# Reading the mutations of a minibinder against TusA

The target, the sulfurtransferase TusA from Pseudomonadota: MTVPPTETLLDLRGLACPMPVLKANRALRDMAPGAKLRVLATDRASVADFQSYCRETGHALIAFTEAAGMLSFVIRRRAETSPS

The starting design, a minibinder of 94 residues: NNEDKELYRKLMEVLRAKRAEIPSRSSEEVAKEVIKEVEKAAKLASPRGRKLLEGFIEMAKELVEFIREVKNPKLHKILLGNMIDSMMEEMERQ

Predicted complex (target, then binder):
């Protein structure tokens, strides 16, 4: 998998929920506002988990795809001046 | 022949009981209790079993930190249940 130069890749395939959300949260904490994280996962429960996670934290879930059992999420880190 | 098999069976029974408590209890409290129960089991485990159970402890500690950072009780309960299920599934594979 290649990613655009402006995305950070986090490969979490093989990890069972909730690990993908927990690790994505840690990675997003260390990223600049507006930066994009691409997460690879295989546990289908991650779809609902990431939807809820982004809604509650204010990060944007700007894309997801599923192909051949692999899930790919793109999350944009929220601006730091809009906490909820 | 896994020397930790009975230990895992007993831990899974305890974790199943904790999972049943999730709807009615604070997720942080339940997660911390899961940590304590896994720590008790890790003290009794073989070196190989201890390594596995220490991985579970790390995951549960990450969940506790998440619970403190992200204030959404419904999300916490979902993630906590998934964590317990994952631990039990991995122990069953041993």
């Amino acid at each position: 998998m290649t990613v655009p130069p402006t995305e950070t890749l986090l490969d979490l395939r093989g990890l069972a929920c909730p690990m993908p959300v927990l690790k994505a949260n840690r990675a997003l904490r260390d990223m600049a506002p507006g930066a994009k994280l691409r997460v690879l996962a295989t546990d289908r429960a991650s779809v609902a988990d990431f939807q809820s996670y982004c809604r509650e934290t204010g990060h944007a879930l700007i894309a997801f795809t599923e192909a051949a059992g692999m899930l790919s999420f793109v999350i944009r880190r929220r601006a730091e001046t809009s906490p909820s | 022949n896994n020397e930790d098999k009975e230990l895992y069976r007993k831990l899974m029974e305890v974790l199943r009981a904790k999972r049943a408590e999730i709807p009615s209890r604070s997720s942080e409290e339940v997660a911390k209790e899961v940590i304590k129960e896994v720590e008790k089991a890790a003290k009794l485990a073989s070196p190989r079993g201890r390594k596995l159970l220490e991985g579970f402890i790390e995951m549960a500690k990450e969940l506790v930190e998440f619970i403190r950072e992200v204030k959404n009780p419904k999300l916490h309960k979902i993630l906590l249940g998934n964590m317990i299920d994952s631990m039990m599934e991995e122990m069953e594979r041993q």

The site on the target has a largely nonpolar centre, running from the loop residues Ala16, Cys17 and Pro18 to the helical residues Met19, Val21, Leu22 and Tyr53. On one side lie Asn25 and the basic Arg26 and Arg29. On the other lie Ala48, Ser52, Thr57 and the acidic Asp49 and Glu56.

From the binder's helix 3, Met59 meets target Met19, Leu63 meets target Leu22, Phe66 sits among target Val21, Leu22, Asn25 and Tyr53, and Glu69 pairs with target Arg29. In the following loop, Val70 and Asn72 reach target Thr57 and Glu56. From helix 4, Leu75 rests on target Tyr53, while Leu79, Asn82 and Met83 cover the area around target Pro18.

Every structure and binding outcome here is computed, and none comes from a measurement. Each mutant is made from the best binder design so far and compared with it.

## 1. p.Glu69Leu and p.Leu79Tyr

Q: What do p.Glu69Leu and p.Leu79Tyr do to the interaction with the target?

A: They are predicted to loosen it. Leu69 cannot keep the salt bridge from Glu69 to target Arg29 and finds no lasting partner. Leu79 lies against target Pro18 and Val21, whereas Tyr79 keeps Pro18, leaves Val21, reaches Cys17 and hydrogen-bonds to Asp49. The gains apparently do not cover the losses, though neither mutation can be blamed alone. Both are dropped.

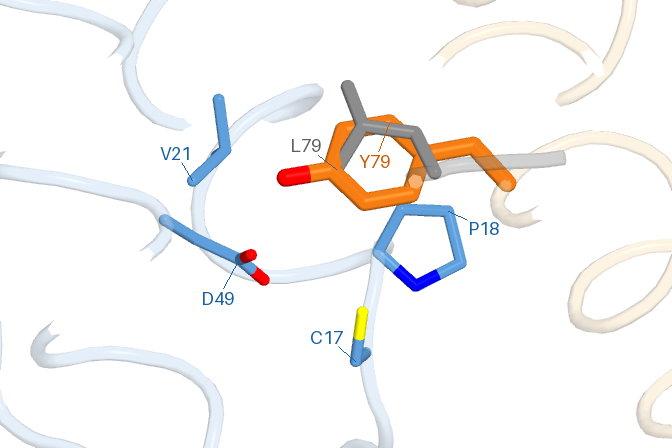
Binder p.Leu79Tyr, with the old side chain in gray, the new one in orange, and target Cys17, Pro18, Val21 and Asp49 in blue. The close-ups each come from a single predicted structure, whose polar contacts are dashed; the discussion ignores those that don't recur across predictions.

## 2. p.Phe66Ile and p.Ser86Ile

Q: Does binding get worse or better with p.Phe66Ile and p.Ser86Ile?

A: Far worse, the prediction says. Phe66 spans target Val21, Leu22, Asn25 and Tyr53, while Ser86 in helix 4 only grazes target Ala16 and Cys17. The mutant cannot be placed reliably, so its contacts are unknown. A shorter, branched isoleucine may fail to fill the ring's space, but its effect is not isolated. The starting design stays.

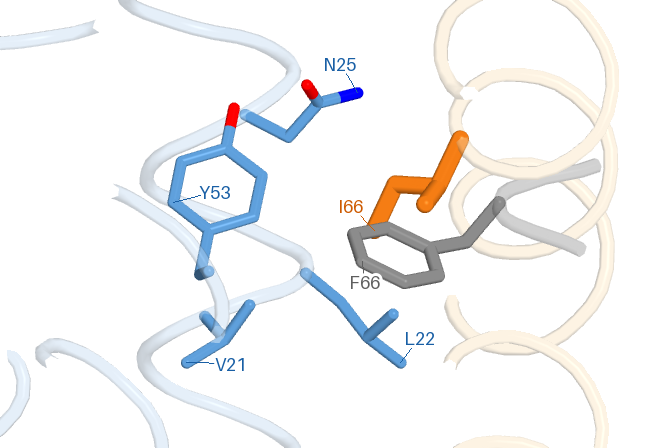
Binder p.Phe66Ile with target Val21, Leu22, Asn25 and Tyr53.

## 3. p.Glu62His and p.Phe66Trp

Q: What are p.Glu62His and p.Phe66Trp likely to do to binding?

A: They are expected to diminish it. In helix 3, Glu62 skims target Met19, Leu22 and Arg26, and His62 settles against Met19. Trp66 retains target Leu22 and Asn25 but loses Val21 and Tyr53, suggesting that the larger ring fits less well. Neither mutation is kept.

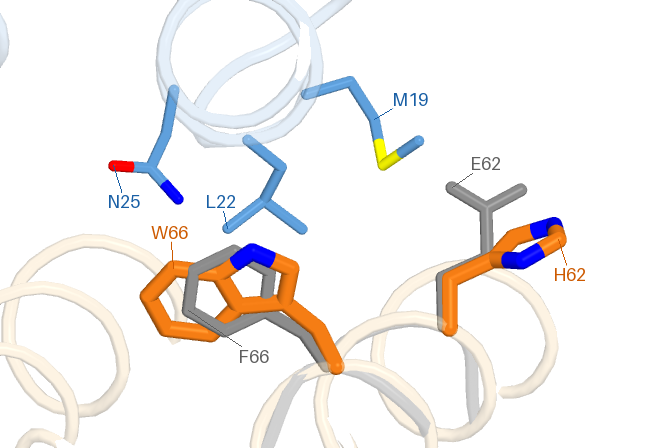
Binder p.Phe66Trp and p.Glu62His near target Met19, Leu22 and Asn25, with the old binder laid onto the new pose.

## 4. p.Ser86Tyr

Q: What is the expected binding outcome of p.Ser86Tyr?

A: Predicted binding is about unchanged. Ser86 brushes target Ala16 and Cys17, and Tyr86 rests more fully on Ala16. Elsewhere, binder Glu65 gains a salt bridge with target Arg26. Extra contacts evidently need not make a better design, and the serine stays.

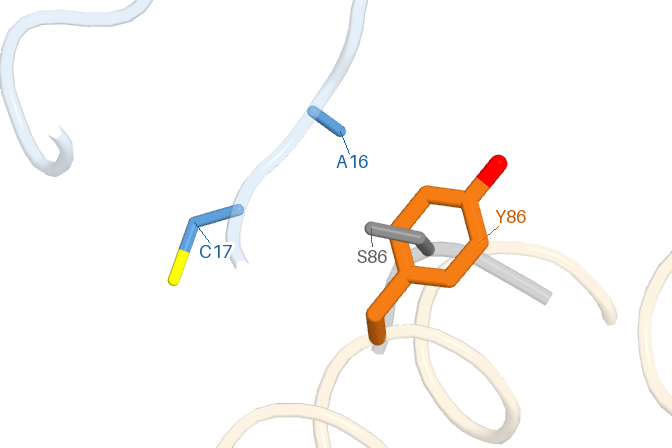
Binder p.Ser86Tyr beside target Ala16 and Cys17.

## 5. p.Leu75Asp

Q: What is the net effect on binding when the best design so far receives p.Leu75Asp?

A: A large net loss in predicted binding. Leu75 covers the ring of target Tyr53. Asp75 gives that up, hydrogen-bonds to target Ser52 and sits against the negative charge of target Glu56. Lost nonpolar packing and charge repulsion probably outweigh the new bond, and the leucine stays.

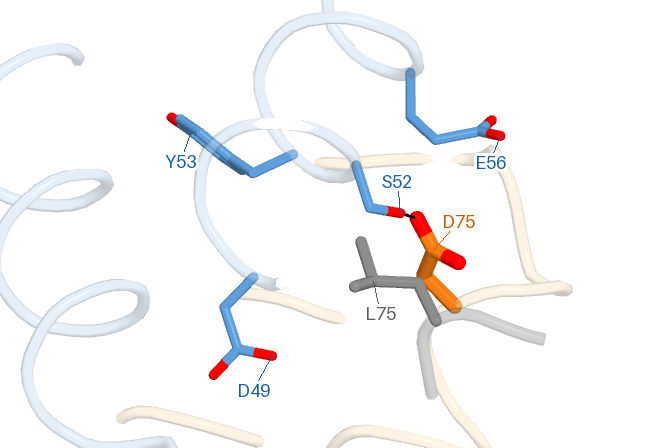
Binder p.Leu75Asp with target Asp49, Ser52, Tyr53 and Glu56.

## 6. p.Phe66His and p.Asn72Glu

Q: Do p.Phe66His and p.Asn72Glu help or hurt?

A: They hurt modelled binding. His66 keeps target Leu22, Asn25 and Tyr53 but no longer reaches Val21. Asn72 hydrogen-bonds to target Glu56, whereas Glu72 brings a like charge against it. Either change could be costly, and both are dropped.

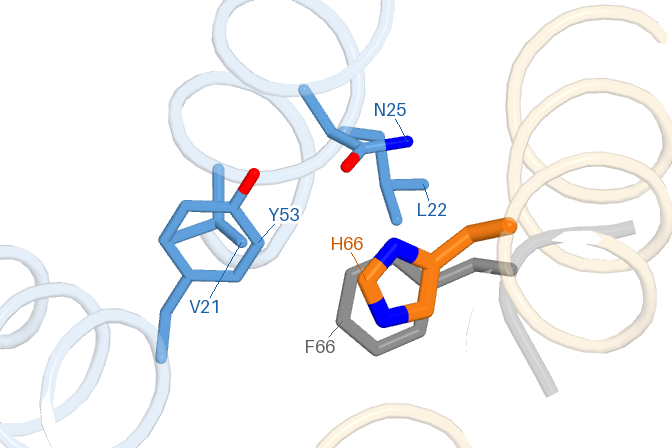
Binder p.Phe66His with target Val21, Leu22, Asn25 and Tyr53.

## 7. p.Phe66Ser and p.Asn72His

Q: What do p.Phe66Ser and p.Asn72His do to the interaction?

A: They are predicted to loosen it greatly. No trustworthy bound arrangement emerges, so new contacts cannot be read. Ser66 lacks the ring that lies on target Leu22 and Tyr53, and His72 replaces a hydrogen-bond partner of target Glu56. Emptying the nonpolar centre is a plausible cause, although the histidine may contribute. Neither is kept.

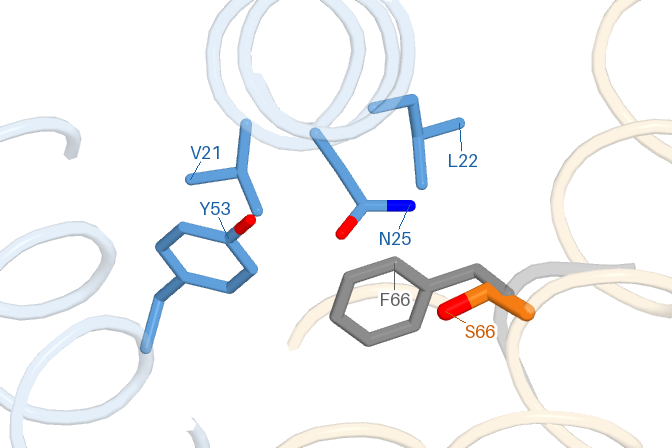
Binder p.Phe66Ser near target Val21, Leu22, Asn25 and Tyr53, with the mutant laid onto the earlier design's pose.

## 8. p.Phe66His

Q: Does binding get worse or better with p.Phe66His alone?

A: Worse, according to the prediction. His66 stays on target Leu22 and Asn25, even hydrogen-bonding to the latter, but loses Val21 and Tyr53. Binder Asn82 picks up target Asp49. The histidine is thus enough to cause a setback without p.Asn72Glu, probably because a smaller, polar ring suits this patch less well. Phe66 stays.

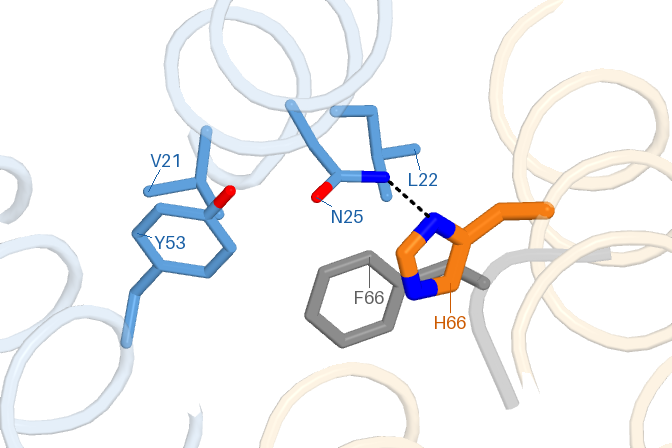
Binder p.Phe66His among target Val21, Leu22, Asn25 and Tyr53.

## 9. p.Leu75Lys and p.Leu79Asp

Q: What are p.Leu75Lys and p.Leu79Asp likely to do to binding?

A: They are expected to diminish it sharply. The two leucines cover target Tyr53, Pro18 and Val21, and the mutant has no dependable placement. Charges are costly to bury on such a surface, and Asp79 might also repel target Asp49, though both explanations are inferences. The starting design stays.

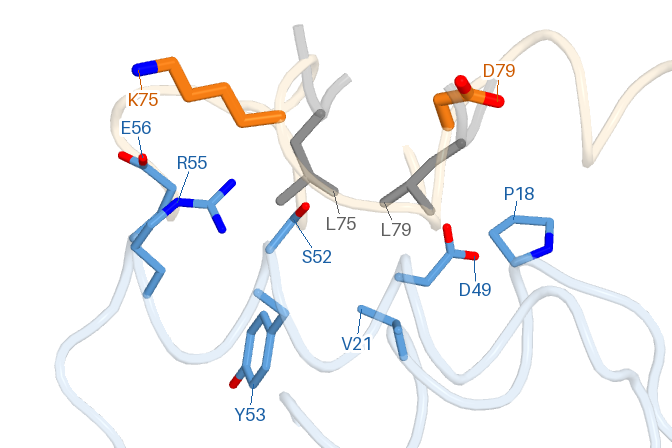
Binder p.Leu79Asp and p.Leu75Lys laid onto the earlier design's pose, near target Pro18, Val21, Asp49, Tyr53 and Glu56.

## 10. p.Glu69Gly and p.Leu79Lys

Q: What is the expected binding outcome of p.Glu69Gly and p.Leu79Lys?

A: Computed binding is essentially unchanged. Gly69 loses the salt bridge to target Arg29. Lys79 leaves target Pro18, keeps Val21 and forms a salt bridge with Asp49. Binder Glu58 also pairs with target Lys23, and binder Glu62 settles on target Leu22. Gains may balance losses, with lysine offering both a nonpolar stem and a complementary charge. Neither mutation is carried forward.

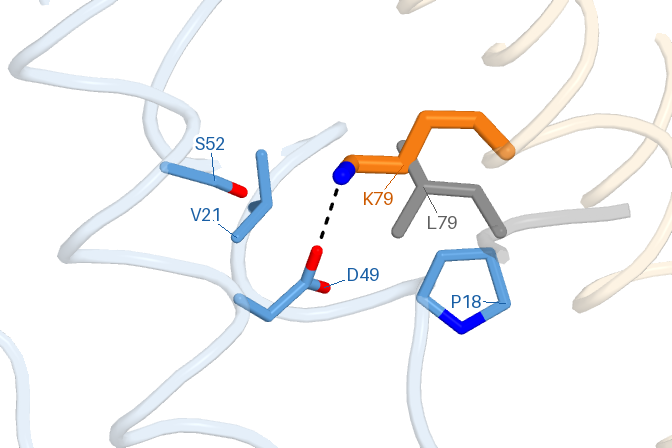
Binder p.Leu79Lys with target Pro18, Val21, Asp49 and Ser52.

## 11. p.Arg16Glu

Q: What is the net effect on binding of p.Arg16Glu?

A: A large net gain in predicted binding. Binder position 16 lies in helix 1, and neither arginine nor glutamate there touches the target consistently, so the contacts do not explain the result. The charge reversal might act through long-range electrostatics or the binder's own fold. This mutant becomes the best design so far, with somewhat shifted interface contacts.

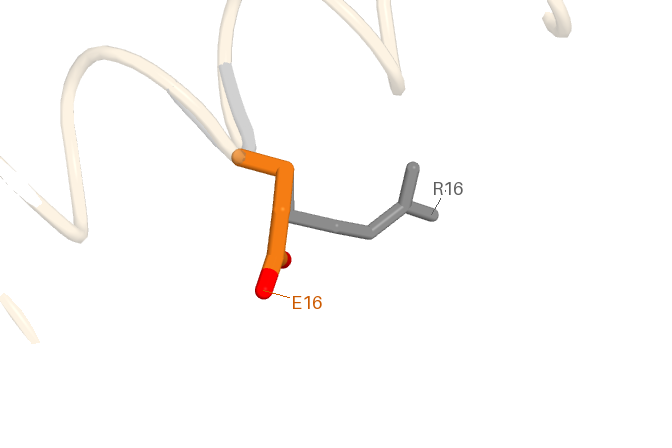
Binder p.Arg16Glu, with the old binder laid onto the new pose and no target residue close enough to draw.

## 12. p.Lys74Arg and p.Leu75Asn

Q: Do p.Lys74Arg and p.Leu75Asn help or hurt?

A: They hurt predicted binding badly. In the best design so far, Lys74 of helix 4 forms a salt bridge with target Glu56, and Leu75 lies on target Tyr53 and Glu56. Arg74 holds no lasting contact, and Asn75 merely grazes target Asp49 and Ser52.

Elsewhere, binder Glu62 leaves target Met19, and binder Asn72 trades its hydrogen bond to the target Glu56 backbone for simple contact. Binder Phe66 and Glu69 gain target Val21 and Asn25, respectively, without rescuing the design. Together with mutant 5, this suggests that position 75 needs a nonpolar side chain. Both mutations are dropped.

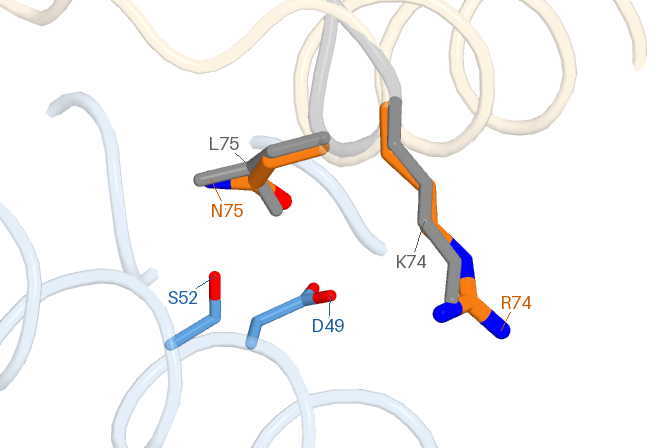
Binder p.Leu75Asn and p.Lys74Arg near target Asp49 and Ser52, with the old binder laid onto the new pose.

## 13. p.Phe66Trp and p.Lys74Ile

Q: What do p.Phe66Trp and p.Lys74Ile do to the interaction?

A: They loosen the modelled interaction greatly. Trp66 keeps target Leu22 but loses Asn25 and Tyr53. Ile74 still touches target Glu56 but cannot form a salt bridge, and binder Asn72 loses its hydrogen bond to that residue's backbone. Binder Glu69 gains a salt bridge with target Arg26. Tryptophan again seems a poor fit, though it is not tested alone. Neither mutation is kept.

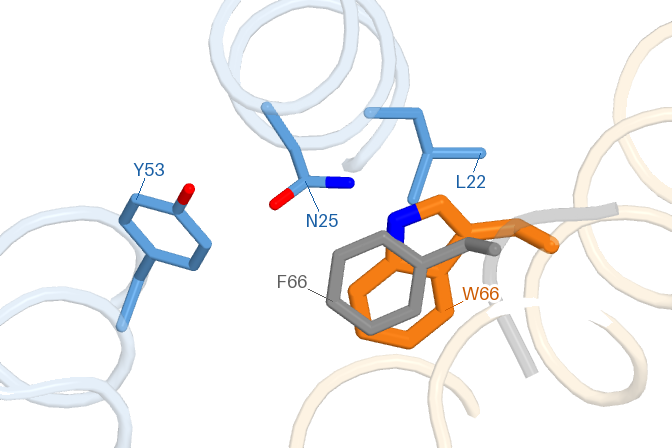
Binder p.Phe66Trp with target Leu22, Asn25 and Tyr53.

## 14. p.Asn72Ile and p.Ile78Phe

Q: Does binding get worse or better with p.Asn72Ile and p.Ile78Phe?

A: Better, by prediction. Ile72 exchanges the backbone hydrogen bond for packing against target Glu56 and Thr57. In helix 4, Ile78 meets only target Ser52, while Phe78 spreads over Ala48, Asp49 and Ser52. Binder Leu75 gains target Ser52, although binder Lys74 and Leu79 lose packing against target Glu56 and Val21, respectively. Broader coverage of this target helix may explain the gain, which belongs to the pair. Both are carried forward.

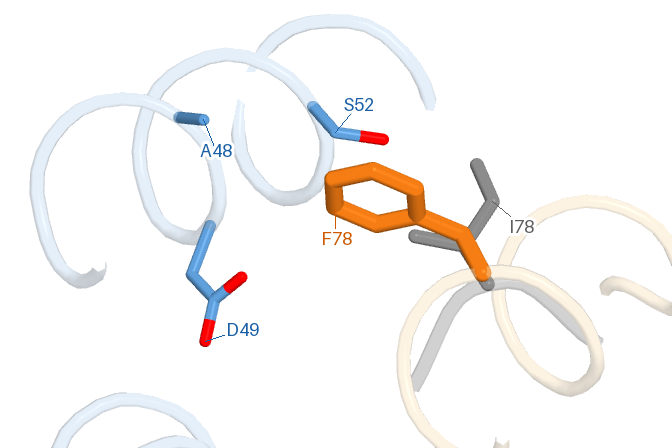
Binder p.Ile78Phe with target Ala48, Asp49 and Ser52.

## 15. p.Glu62Leu and p.Leu63Met

Q: What are p.Glu62Leu and p.Leu63Met likely to do to binding?

A: Nothing notable is predicted. Glu62 now touches target Met19 and forms a salt bridge with target Arg26. Leu62 keeps Met19 and swaps the bridge for contact with target Leu22 and Lys23. Met63 meets target Leu22 as leucine does, while binder Met59 loses target Pro18. The exchange appears roughly even, and neither mutation is kept.

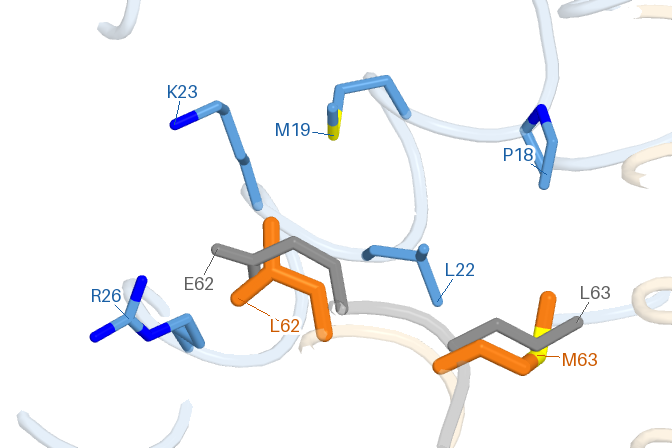
Binder p.Glu62Leu and p.Leu63Met with target Pro18, Met19, Leu22, Lys23 and Arg26.

## 16. p.Leu44Lys and p.Met59Arg

Q: What is the expected binding outcome of p.Leu44Lys and p.Met59Arg?

A: Improved binding is expected. Position 44, in helix 2, has no persistent target contact before or after. Met59 lies on target Pro18 and Met19, whereas Arg59 lies on Ala16 and Met19 and hydrogen-bonds to the Cys17 backbone. Binder Ser86 loses its own bond to that backbone, and binder Phe78 leaves target Asp49. Arginine's long stem and polar tip may suit this target loop, but Lys44 could also contribute. Both are carried forward.

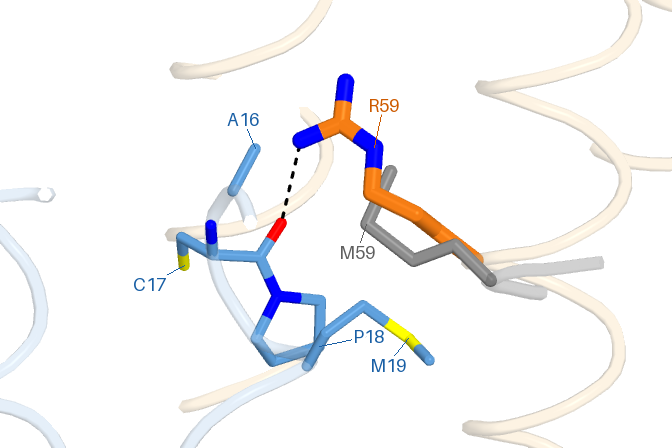
Binder p.Met59Arg with target Ala16, Cys17, Pro18 and Met19.

## 17. p.Val14Ala and p.Arg59Met

Q: What is the net effect on binding of p.Val14Ala and p.Arg59Met?

A: A net loss in computed binding. Position 14, in helix 1, makes no regular target contact in either form. Met59 returns to target Pro18 and Met19, giving up Ala16 and the bond to the Cys17 backbone, which binder Ser86 regains. Because Lys44 remains, this supports a role for Arg59, although Ala14 could affect the binder's fold. Both mutations are dropped.

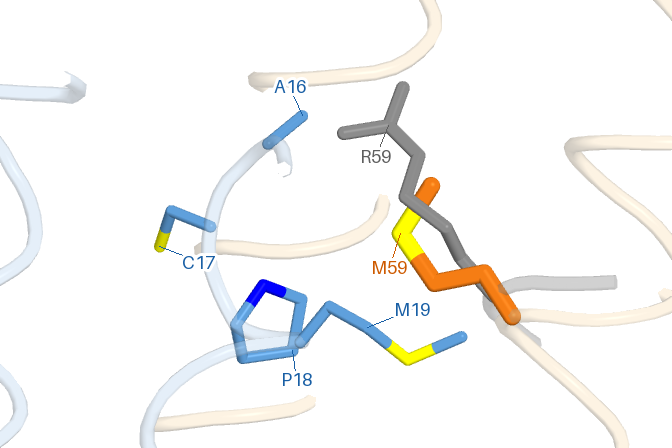
Binder p.Arg59Met with target Ala16, Cys17, Pro18 and Met19.

## What this target wants from a binder

The best design overall is mutant 16: NNEDKELYRKLMEVLEAKRAEIPSRSSEEVAKEVIKEVEKAAKKASPRGRKLLEGFIERAKELVEFIREVKIPKLHKFLLGNMIDSMMEEMERQ

It carries p.Arg16Glu, p.Leu44Lys, p.Met59Arg, p.Asn72Ile and p.Ile78Phe. Its interface is modelled with confidence, and its predicted binding is far better than that of the starting design.

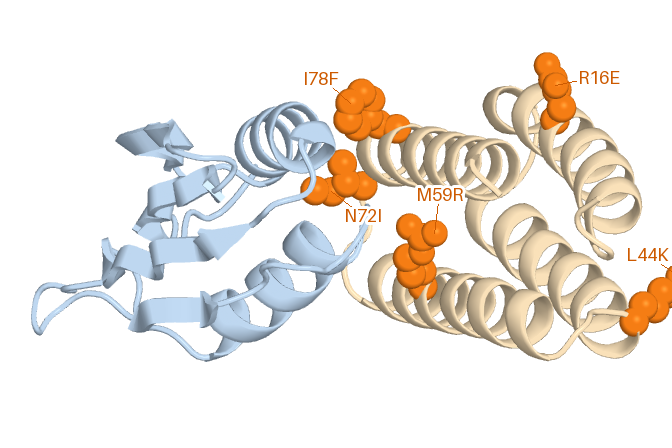
The final complex, with the target pale blue, the binder pale orange and side chains that differ from the start as orange spheres.

The predictions favor a nonpolar centre, with binder Phe66 on target Leu22, Asn25 and Tyr53, and binder Leu75 on target Tyr53. Binder Leu63, Leu79 and Met83 extend this surface over target Leu22 and Pro18. Binder Ile72 and Phe78 are favored as a pair, along the target helix bearing Ala48, Ser52 and Thr57.

Around that centre, the favored design offers Arg59 to the target Cys17 backbone, Asn82 to target Asp49, Lys74 to target Glu56, and Glu62 and Glu69 to target Arg26 and Arg29. Those two glutamates appear replaceable when other contacts compensate. Glutamate is also strongly favored over arginine at binder position 16, despite making no steady contact.

The predictions argue against smaller, polar or bulkier replacements for binder Phe66, against polar or charged residues at binder position 75, and probably against acidic side chains beside target Glu56. They favor preserving the central packing over trading it for a new hydrogen bond.